Side-chain recognition between a nanobody and an acyl carrier protein

The target was an acyl carrier protein from Actinomycetes: MSSTEEIIAEVRQVVAQHAHLARDAGSLAESDSLYAAGMTSHASVNVMLGVEDAFDLEFPEQMLTKETFESLESIAAAVRTLEEQQ

The starting binder was a nanobody of 121 residues: QVQLVESGGGLVQAGGSLRLSCAASGFTVSDEAMRWYRQAPGKEREWVAAILADRDTTYYADSVKGRFTISRDNAKNTVYLQMNSLKPEDTAVYYCNVIMGDGGEPFNLYWGQGTQVTVSA

The site was largely helical. Target residues Val45, Met48, Leu49, Leu64 and Phe69 formed a hydrophobic patch, bordered by polar residues including His18, His20, Ser41, His42 and Asn46, and by the acids Glu52, Asp53, Glu58 and Glu61. The nanobody met it mainly through its binding loops, CDR1, CDR2 and CDR3. Numbering is sequential along each chain and follows no antibody scheme. All structures and binding outcomes were computed, and none was measured. Each mutant was built from, and compared with, the best design so far, called the template.

1. When it came to L52H with I99L, predicted binding stayed about where it was. Binder Leu52 had rested against target Asn46 and Leu49, whereas histidine kept only Leu49. Leucine at 99 extended the isoleucine's contact with target Val45 to Met48 and Leu64. Elsewhere, binder Arg35 gained salt bridges to target Glu52 and Glu58, while binder Glu32 lost its hydrogen bond to target His42. Gains and losses may have cancelled, and the starting design remained the template.

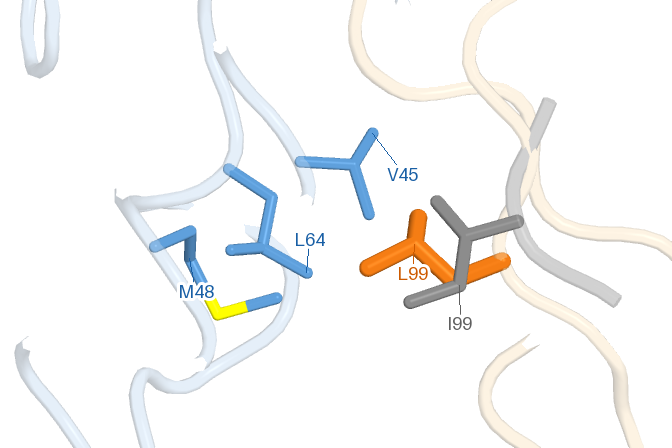
The I99L site beside target Val45, Met48 and Leu64, with the old side chain gray, the new one orange and the target residues blue. Only one of the repeated predictions is pictured each time, with dashes for its possible hydrogen bonds; the text counts only contacts that most of the models share.

2. After Y59W and L109H, the binder showed a loss in computed affinity. In the template, binder Tyr59 lay against target Leu49 and Asp53, and binder Leu109 against target Glu61. The mutant could not be placed reliably on the target, so no new contacts explained the loss, and neither mutation was kept.

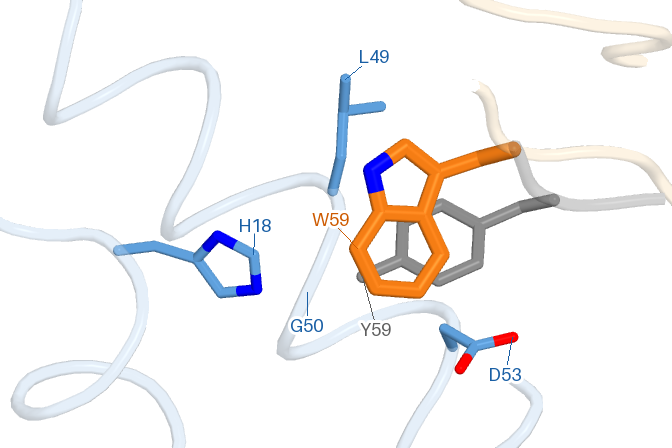
Y59W with target His18, Leu49, Gly50 and Asp53.

3. The Y59H, P106E and L109Y mutant was predicted to bind less avidly than the template. It altered the same two positions together with binder Pro106, which had touched target Ser41 and Lys66. Replacing proline frees the backbone and may have loosened CDR3, but no dependable complex emerged to test that idea. The template stood.

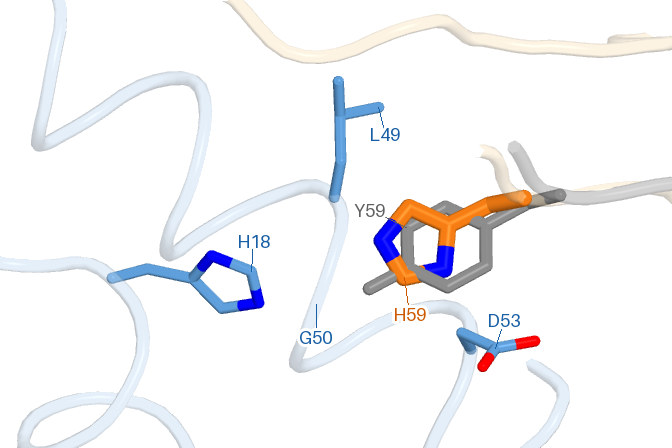
Y59H beside target His18, Leu49, Gly50 and Asp53.

4. Carrying D102G and F107W, the nanobody was predicted to be a stronger binder, and it became the template. Binder Phe107 had sat among target Ser44, Val45, Met48, Leu64, Thr65 and Phe69. Tryptophan kept these neighbours and added a hydrogen bond between its backbone and that of target Leu64. Binder position 102 only grazed target Ser41, before and after. The hydrogen bond to target His42 passed from binder Glu32 to the backbone of binder Asp31, and binder Pro106 lost its packing. The larger indole plausibly covered the hydrophobic patch better, although the flexibility of glycine may also have contributed.

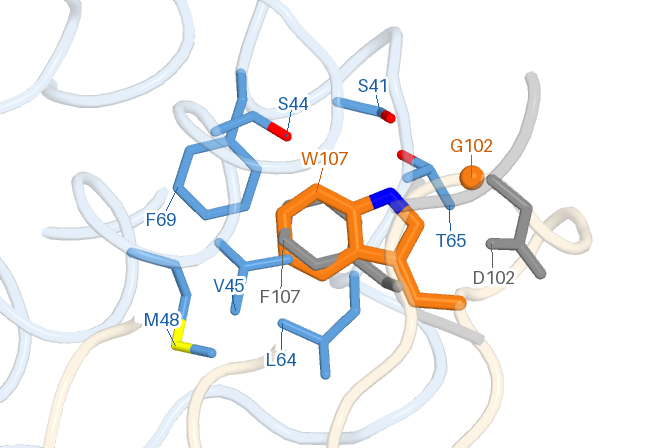
F107W and D102G among target Ser41, Val45, Met48, Leu64 and Phe69.

5. Once E32H and A53S were made, the modelled interaction was strengthened, and both were carried forward. Binder Glu32 had scarcely reached target His42, whereas histidine packed against it. Serine at 53 retained the alanine's backbone hydrogen bond to target Asn46 and added one through its hydroxyl. Binder Asp54 also gained a hydrogen bond to target His18, though binder Trp107 lost its backbone bond. Both mutations seemed suited to the polar border, and their shares could not be separated.

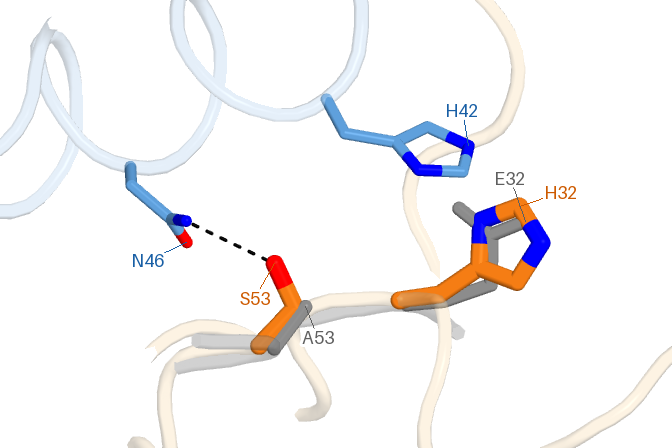
A53S and E32H with target His42 and Asn46.

6. Modelled next were G101L and G102N, which appeared to leave binding unaffected. Both binder glycines had only brushed the target near Ser41 and Val45. Leucine now packed against target Ser41, while asparagine found no lasting partner. Binder Trp107 recovered its backbone bond to target Leu64, but binder Gly103 lost one to target Ser44. The exchange seemed an even one, and the template was retained.

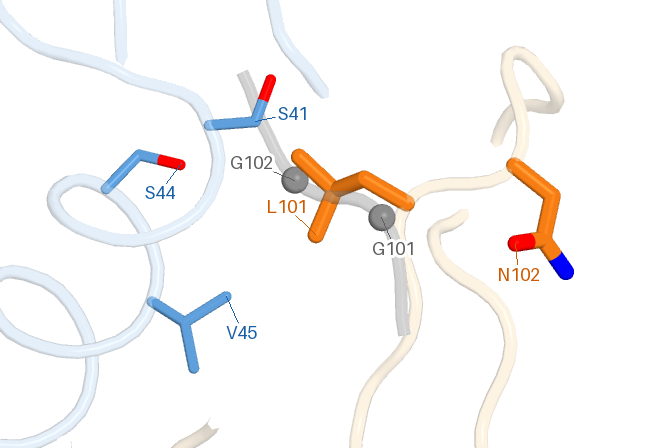
G101L and G102N near target Ser41, Ser44 and Val45.

7. As for H32L with W107G, predicted binding got far worse. Leucine at 32 still lay against target His42, as histidine had. Glycine at 107, however, gave up all the packing of the indole and offered only a backbone hydrogen bond to target Glu61. Binder Pro106 moved onto target Glu61 and Leu64, and binder Leu109 lost its hold. Uncovering the hydrophobic patch was the likelier cause, and the pair was discarded.

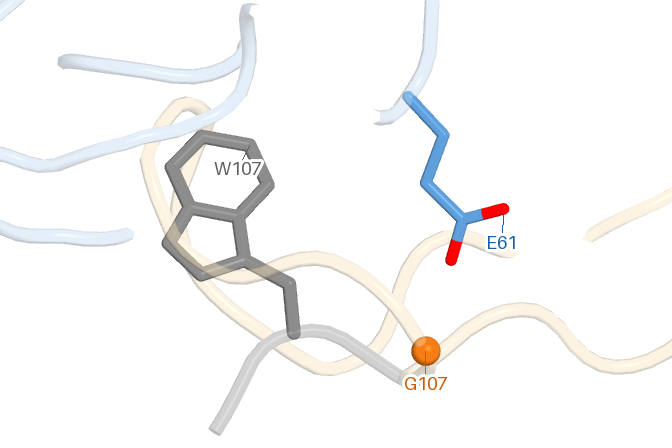
W107G and target Glu61, with the old binder superimposed on the new pose.

8. After D31Y, L52W and G102S, the binder showed a large loss in predicted affinity, and the template stood. Binder Asp31 had bonded through its backbone to target His42, binder Leu52 had fitted against target His18, Asn46 and Leu49, and binder Gly102 had skimmed the helix bearing target Ser44. Every replacement added bulk, so crowding was plausible, but the mutant gave no trustworthy arrangement in which to see it.

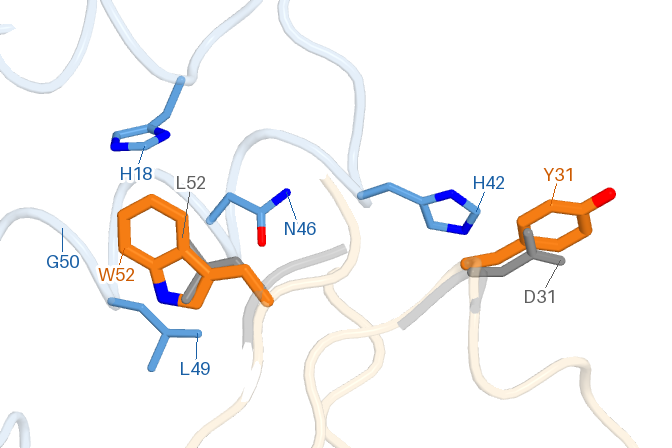
L52W and D31Y with target His18, His42, Asn46 and Leu49.

9. The A33F and L52F mutant was expected to bind far less avidly than the template and was set aside. Binder Ala33 had lain just within reach of target Val45, Asn46 and Leu49, and binder Leu52 shared the last two. Two phenyl rings may have been too much for this one stretch of helix, although the binding geometry was too uncertain to show a clash.

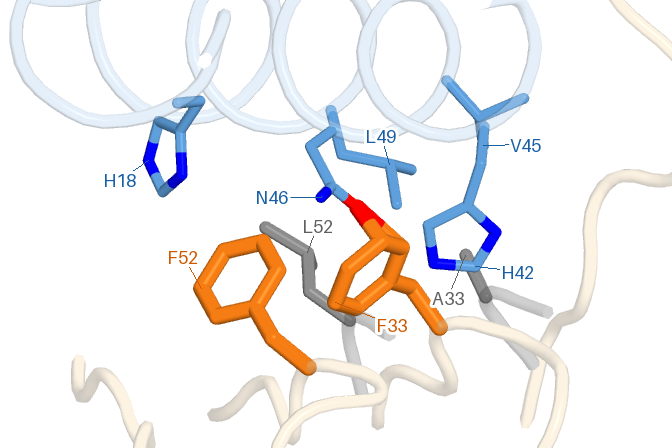
L52F and A33F beside target His18, Val45, Asn46 and Leu49.

10. Carrying R55G, the nanobody was computed to be much the same binder as the template, which was kept. Binder Arg55 had made only glancing contact with target Gln17 and His20, and glycine made none that persisted. This long, charged side chain apparently contributed little at the edge of the site.

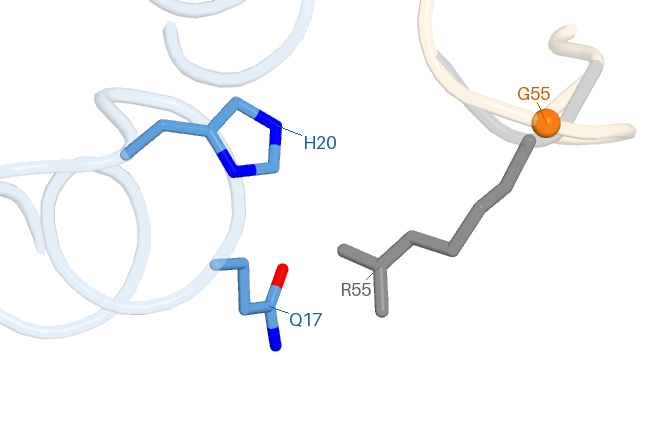
R55G near target Gln17 and His20.

11. Once A33Q and I99F were made, the predicted interaction was severely undermined, and neither was adopted. Binder Ile99 had packed against target Val45, which binder Ala33 also approached. No reliable complex was obtained. Since leucine had been tolerated at 99 in mutant 1, the trouble may have been the extra volume at either position.

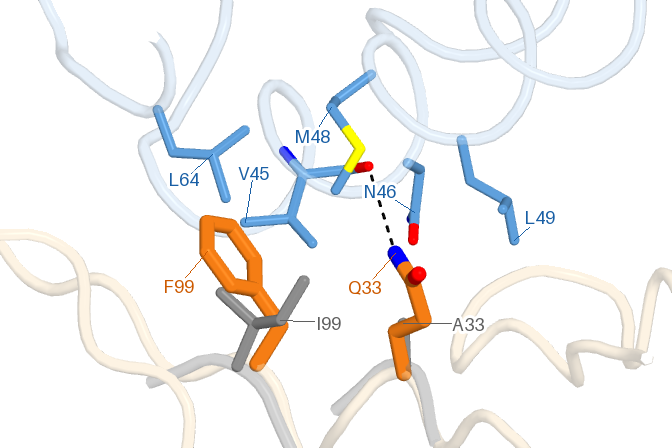
I99F and A33Q with target Val45, Asn46, Met48, Leu49 and Leu64.

12. The modelled pair D31I and S53P appeared to impair binding greatly and was dropped. Isoleucine at 31 preserved the backbone hydrogen bond to target His42 and added packing there. Proline at 53, which has neither an amide hydrogen nor a hydroxyl, lost the serine's hydrogen bonds to target Asn46 and hardly touched it. That loss probably outweighed the added packing.

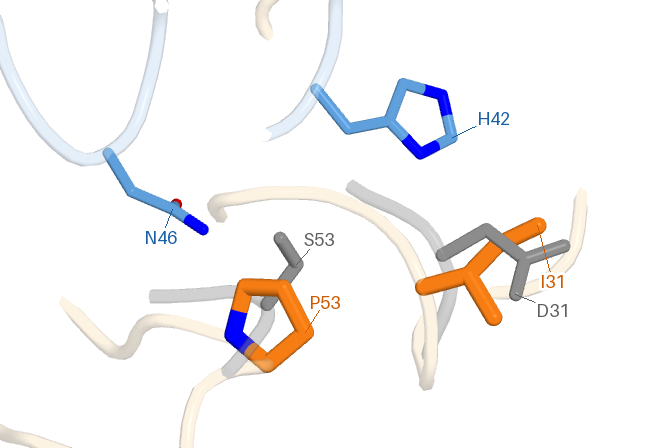
D31I and S53P beside target His42 and Asn46.

13. When it came to Y59R with L109W, computed binding became far worse, and the template was unchanged. Binder Tyr59 had hydrogen-bonded to target His18 and covered target Leu49, Gly50 and Asp53. Arginine kept only Asp53, with which it formed a salt bridge. Tryptophan at 109 held the leucine's contact with target Glu61 and also reached Leu64. An ion pair, which competes with water, may have been a poor exchange for the tyrosine ring, though the tryptophan could have shared the blame.

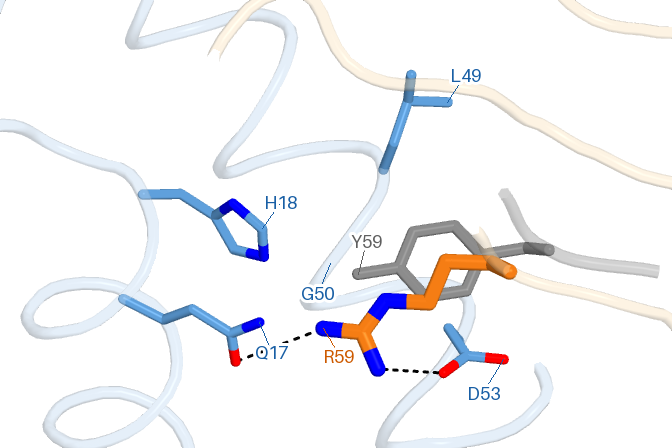
Y59R with target His18, Leu49, Gly50 and Asp53.

14. After M100L, G104S and P106Y, the binder showed a gain in predicted affinity and became the template. Binder position 100 had no stable target contact in either form. Serine at 104 turned a marginal approach into a backbone-to-backbone hydrogen bond with target Lys66, and tyrosine at 106 packed against target Thr65, where proline had by then been disengaged. Binder Glu105 and Trp107 gained backbone bonds to target Lys66 and Leu64 respectively, and binder Leu109 reached Leu64 as well. Together the mutations seemed to align CDR3 with this segment of target backbone, at the cost of the bond from binder Gly103 to target Ser44.

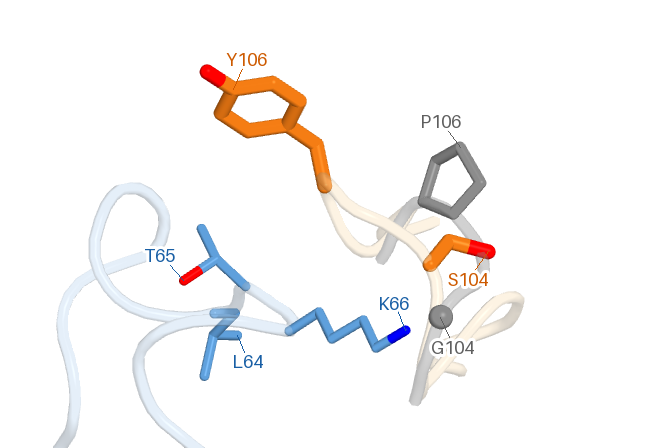
G104S and P106Y along target Leu64, Thr65 and Lys66.

15. The A33T and L52F mutant was predicted to bind far less avidly than the template and was not kept. Threonine at 33 engaged the target more than alanine had, bonding to Asn46 and packing against Leu49. Phenylalanine at 52, however, lost the leucine's contact with target His18. The backbone bond from binder Ser53 to target Asn46 also disappeared, as did the bond from binder Tyr37 to target Glu58. The larger residues may have shifted the binder, and new salt bridges from its Arg35 and Arg45 did not compensate.

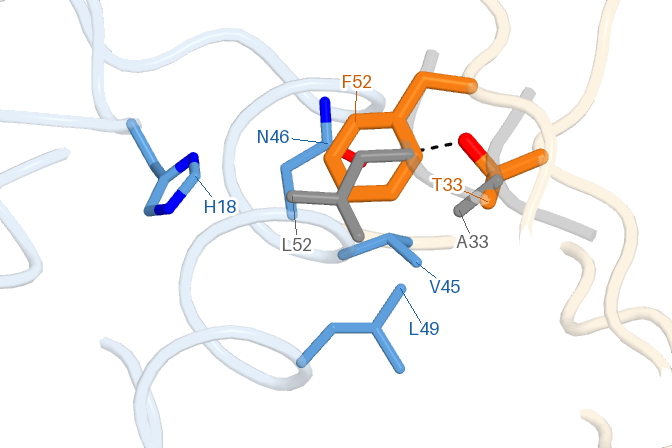
L52F and A33T with target His18, Val45, Asn46 and Leu49.

16. Carrying D56G and L109G, the nanobody was expected to be a far weaker binder, and the template stood. Binder position 56 made no sustained contact as either residue. Binder Leu109 had lain against target Glu61 and Leu64, and glycine reached neither. The lost packing was the simplest explanation, although a more flexible CDR2 may also have mattered, since binder Tyr59 slipped off target Leu49.

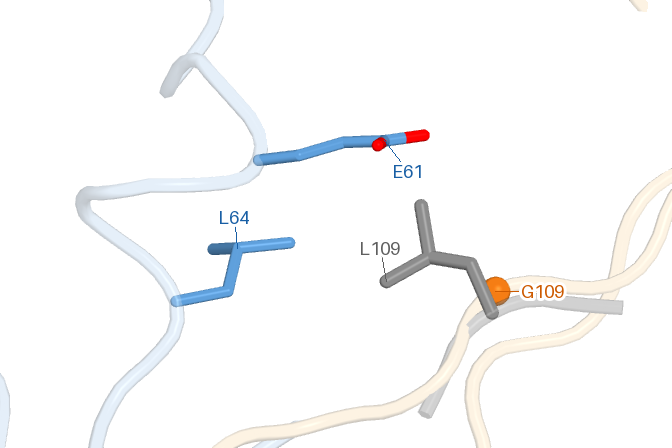
L109G near target Glu61 and Leu64.

17. Once G103D was made, the computed interaction was strengthened, and the mutant became the template. Binder Gly103 had made only faint contacts, whereas aspartate packed against target Tyr35 and Ser41. The neighbouring binder Gly102 gained backbone hydrogen bonds to target Tyr35 and Ser44. Here the gain belonged to a single mutation. No new salt bridge appeared, so it probably arose from packing and better seating of the loop.

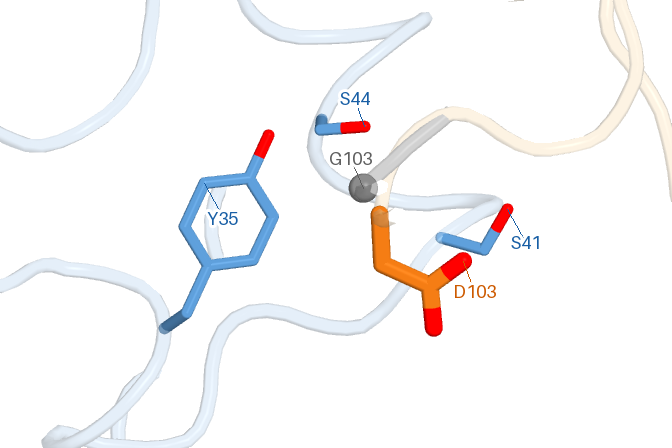
G103D beside target Tyr35, Ser41 and Ser44.

18. Modelled together, D54N and G102F appeared to impair binding severely and were rejected. Binder Asp54 had hydrogen-bonded to target His18 and His20, but asparagine, similar in size and uncharged, only brushed them. Phenylalanine at 102 packed against target Tyr35, Ser41 and Lys66 in place of the glycine's backbone bonds to Tyr35, Ser41 and Ser44. Binder Asp103 lost its packing, and binder Glu105 came close to the like charge of target Glu67. Either mutation could have accounted for the loss.

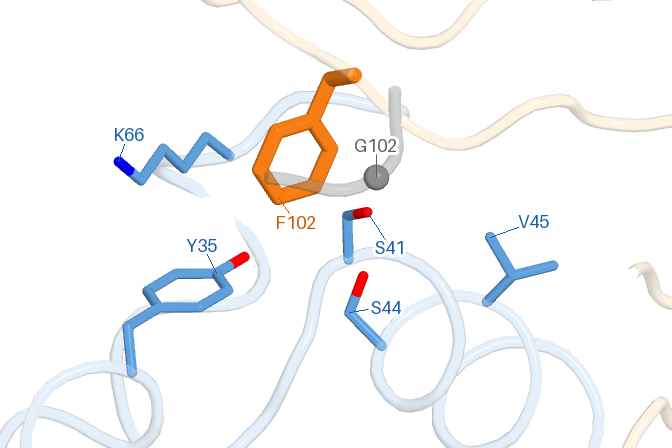
G102F among target Tyr35, Ser41, Ser44, Val45 and Lys66.

The best design was mutant 17, which carried E32H, A53S, M100L, D102G, G103D, G104S, P106Y and F107W. Its interface was modelled with confidence, and it was predicted to bind far better than the starting nanobody.

Its sequence was: QVQLVESGGGLVQAGGSLRLSCAASGFTVSDHAMRWYRQAPGKEREWVAAILSDRDTTYYADSVKGRFTISRDNAKNTVYLQMNSLKPEDTAVYYCNVILGGDSEYWNLYWGQGTQVTVSA

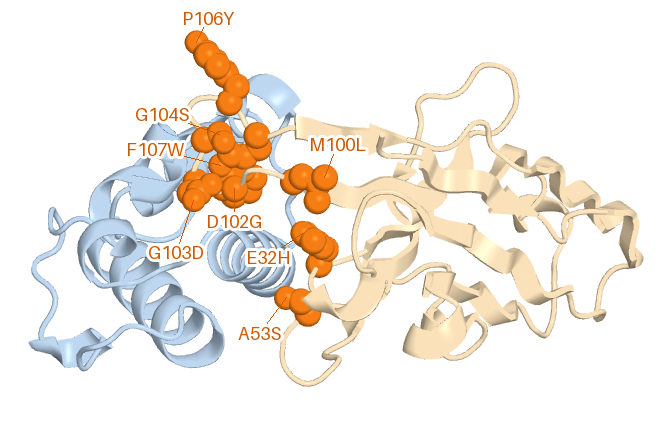
The whole final complex, with the target pale blue, the binder pale orange and the side chains that differ from the start as orange spheres.

The predictions favored a large aromatic residue at binder position 107, with tryptophan covering the target's hydrophobic patch and aliphatic residues flanking it at 99 and 109. In the rest of CDR3 they favored a loop able to hydrogen-bond through its backbone: binder Gly102 to target Tyr35, Ser41 and Ser44, and binder Ser104, Glu105 and Trp107 to the target backbone at Lys66 and Leu64. Binder Asp103 and Tyr106 added packing alongside.

At the polar border, the preferred binder residues were Asp31 and His32 against target His42, a small hydroxyl at 53 for target Asn46, and a carboxylate at 54 for target His18 and His20. Binder Leu52 and Tyr59 covered target Leu49, and framework Tyr37 bonded to target Glu58.

The predictions disfavored mutants with anything larger than alanine at binder position 33, phenylalanine or tryptophan at 52, proline at 53, a replacement for Asp54 or Tyr59, phenylalanine at 102, or glycine at 107 or 109. Each of these came with other mutations, so the individual penalties remained inferences. Across the series, new salt bridges and added bulk did not improve predicted binding where established packing and hydrogen bonds were given up for them.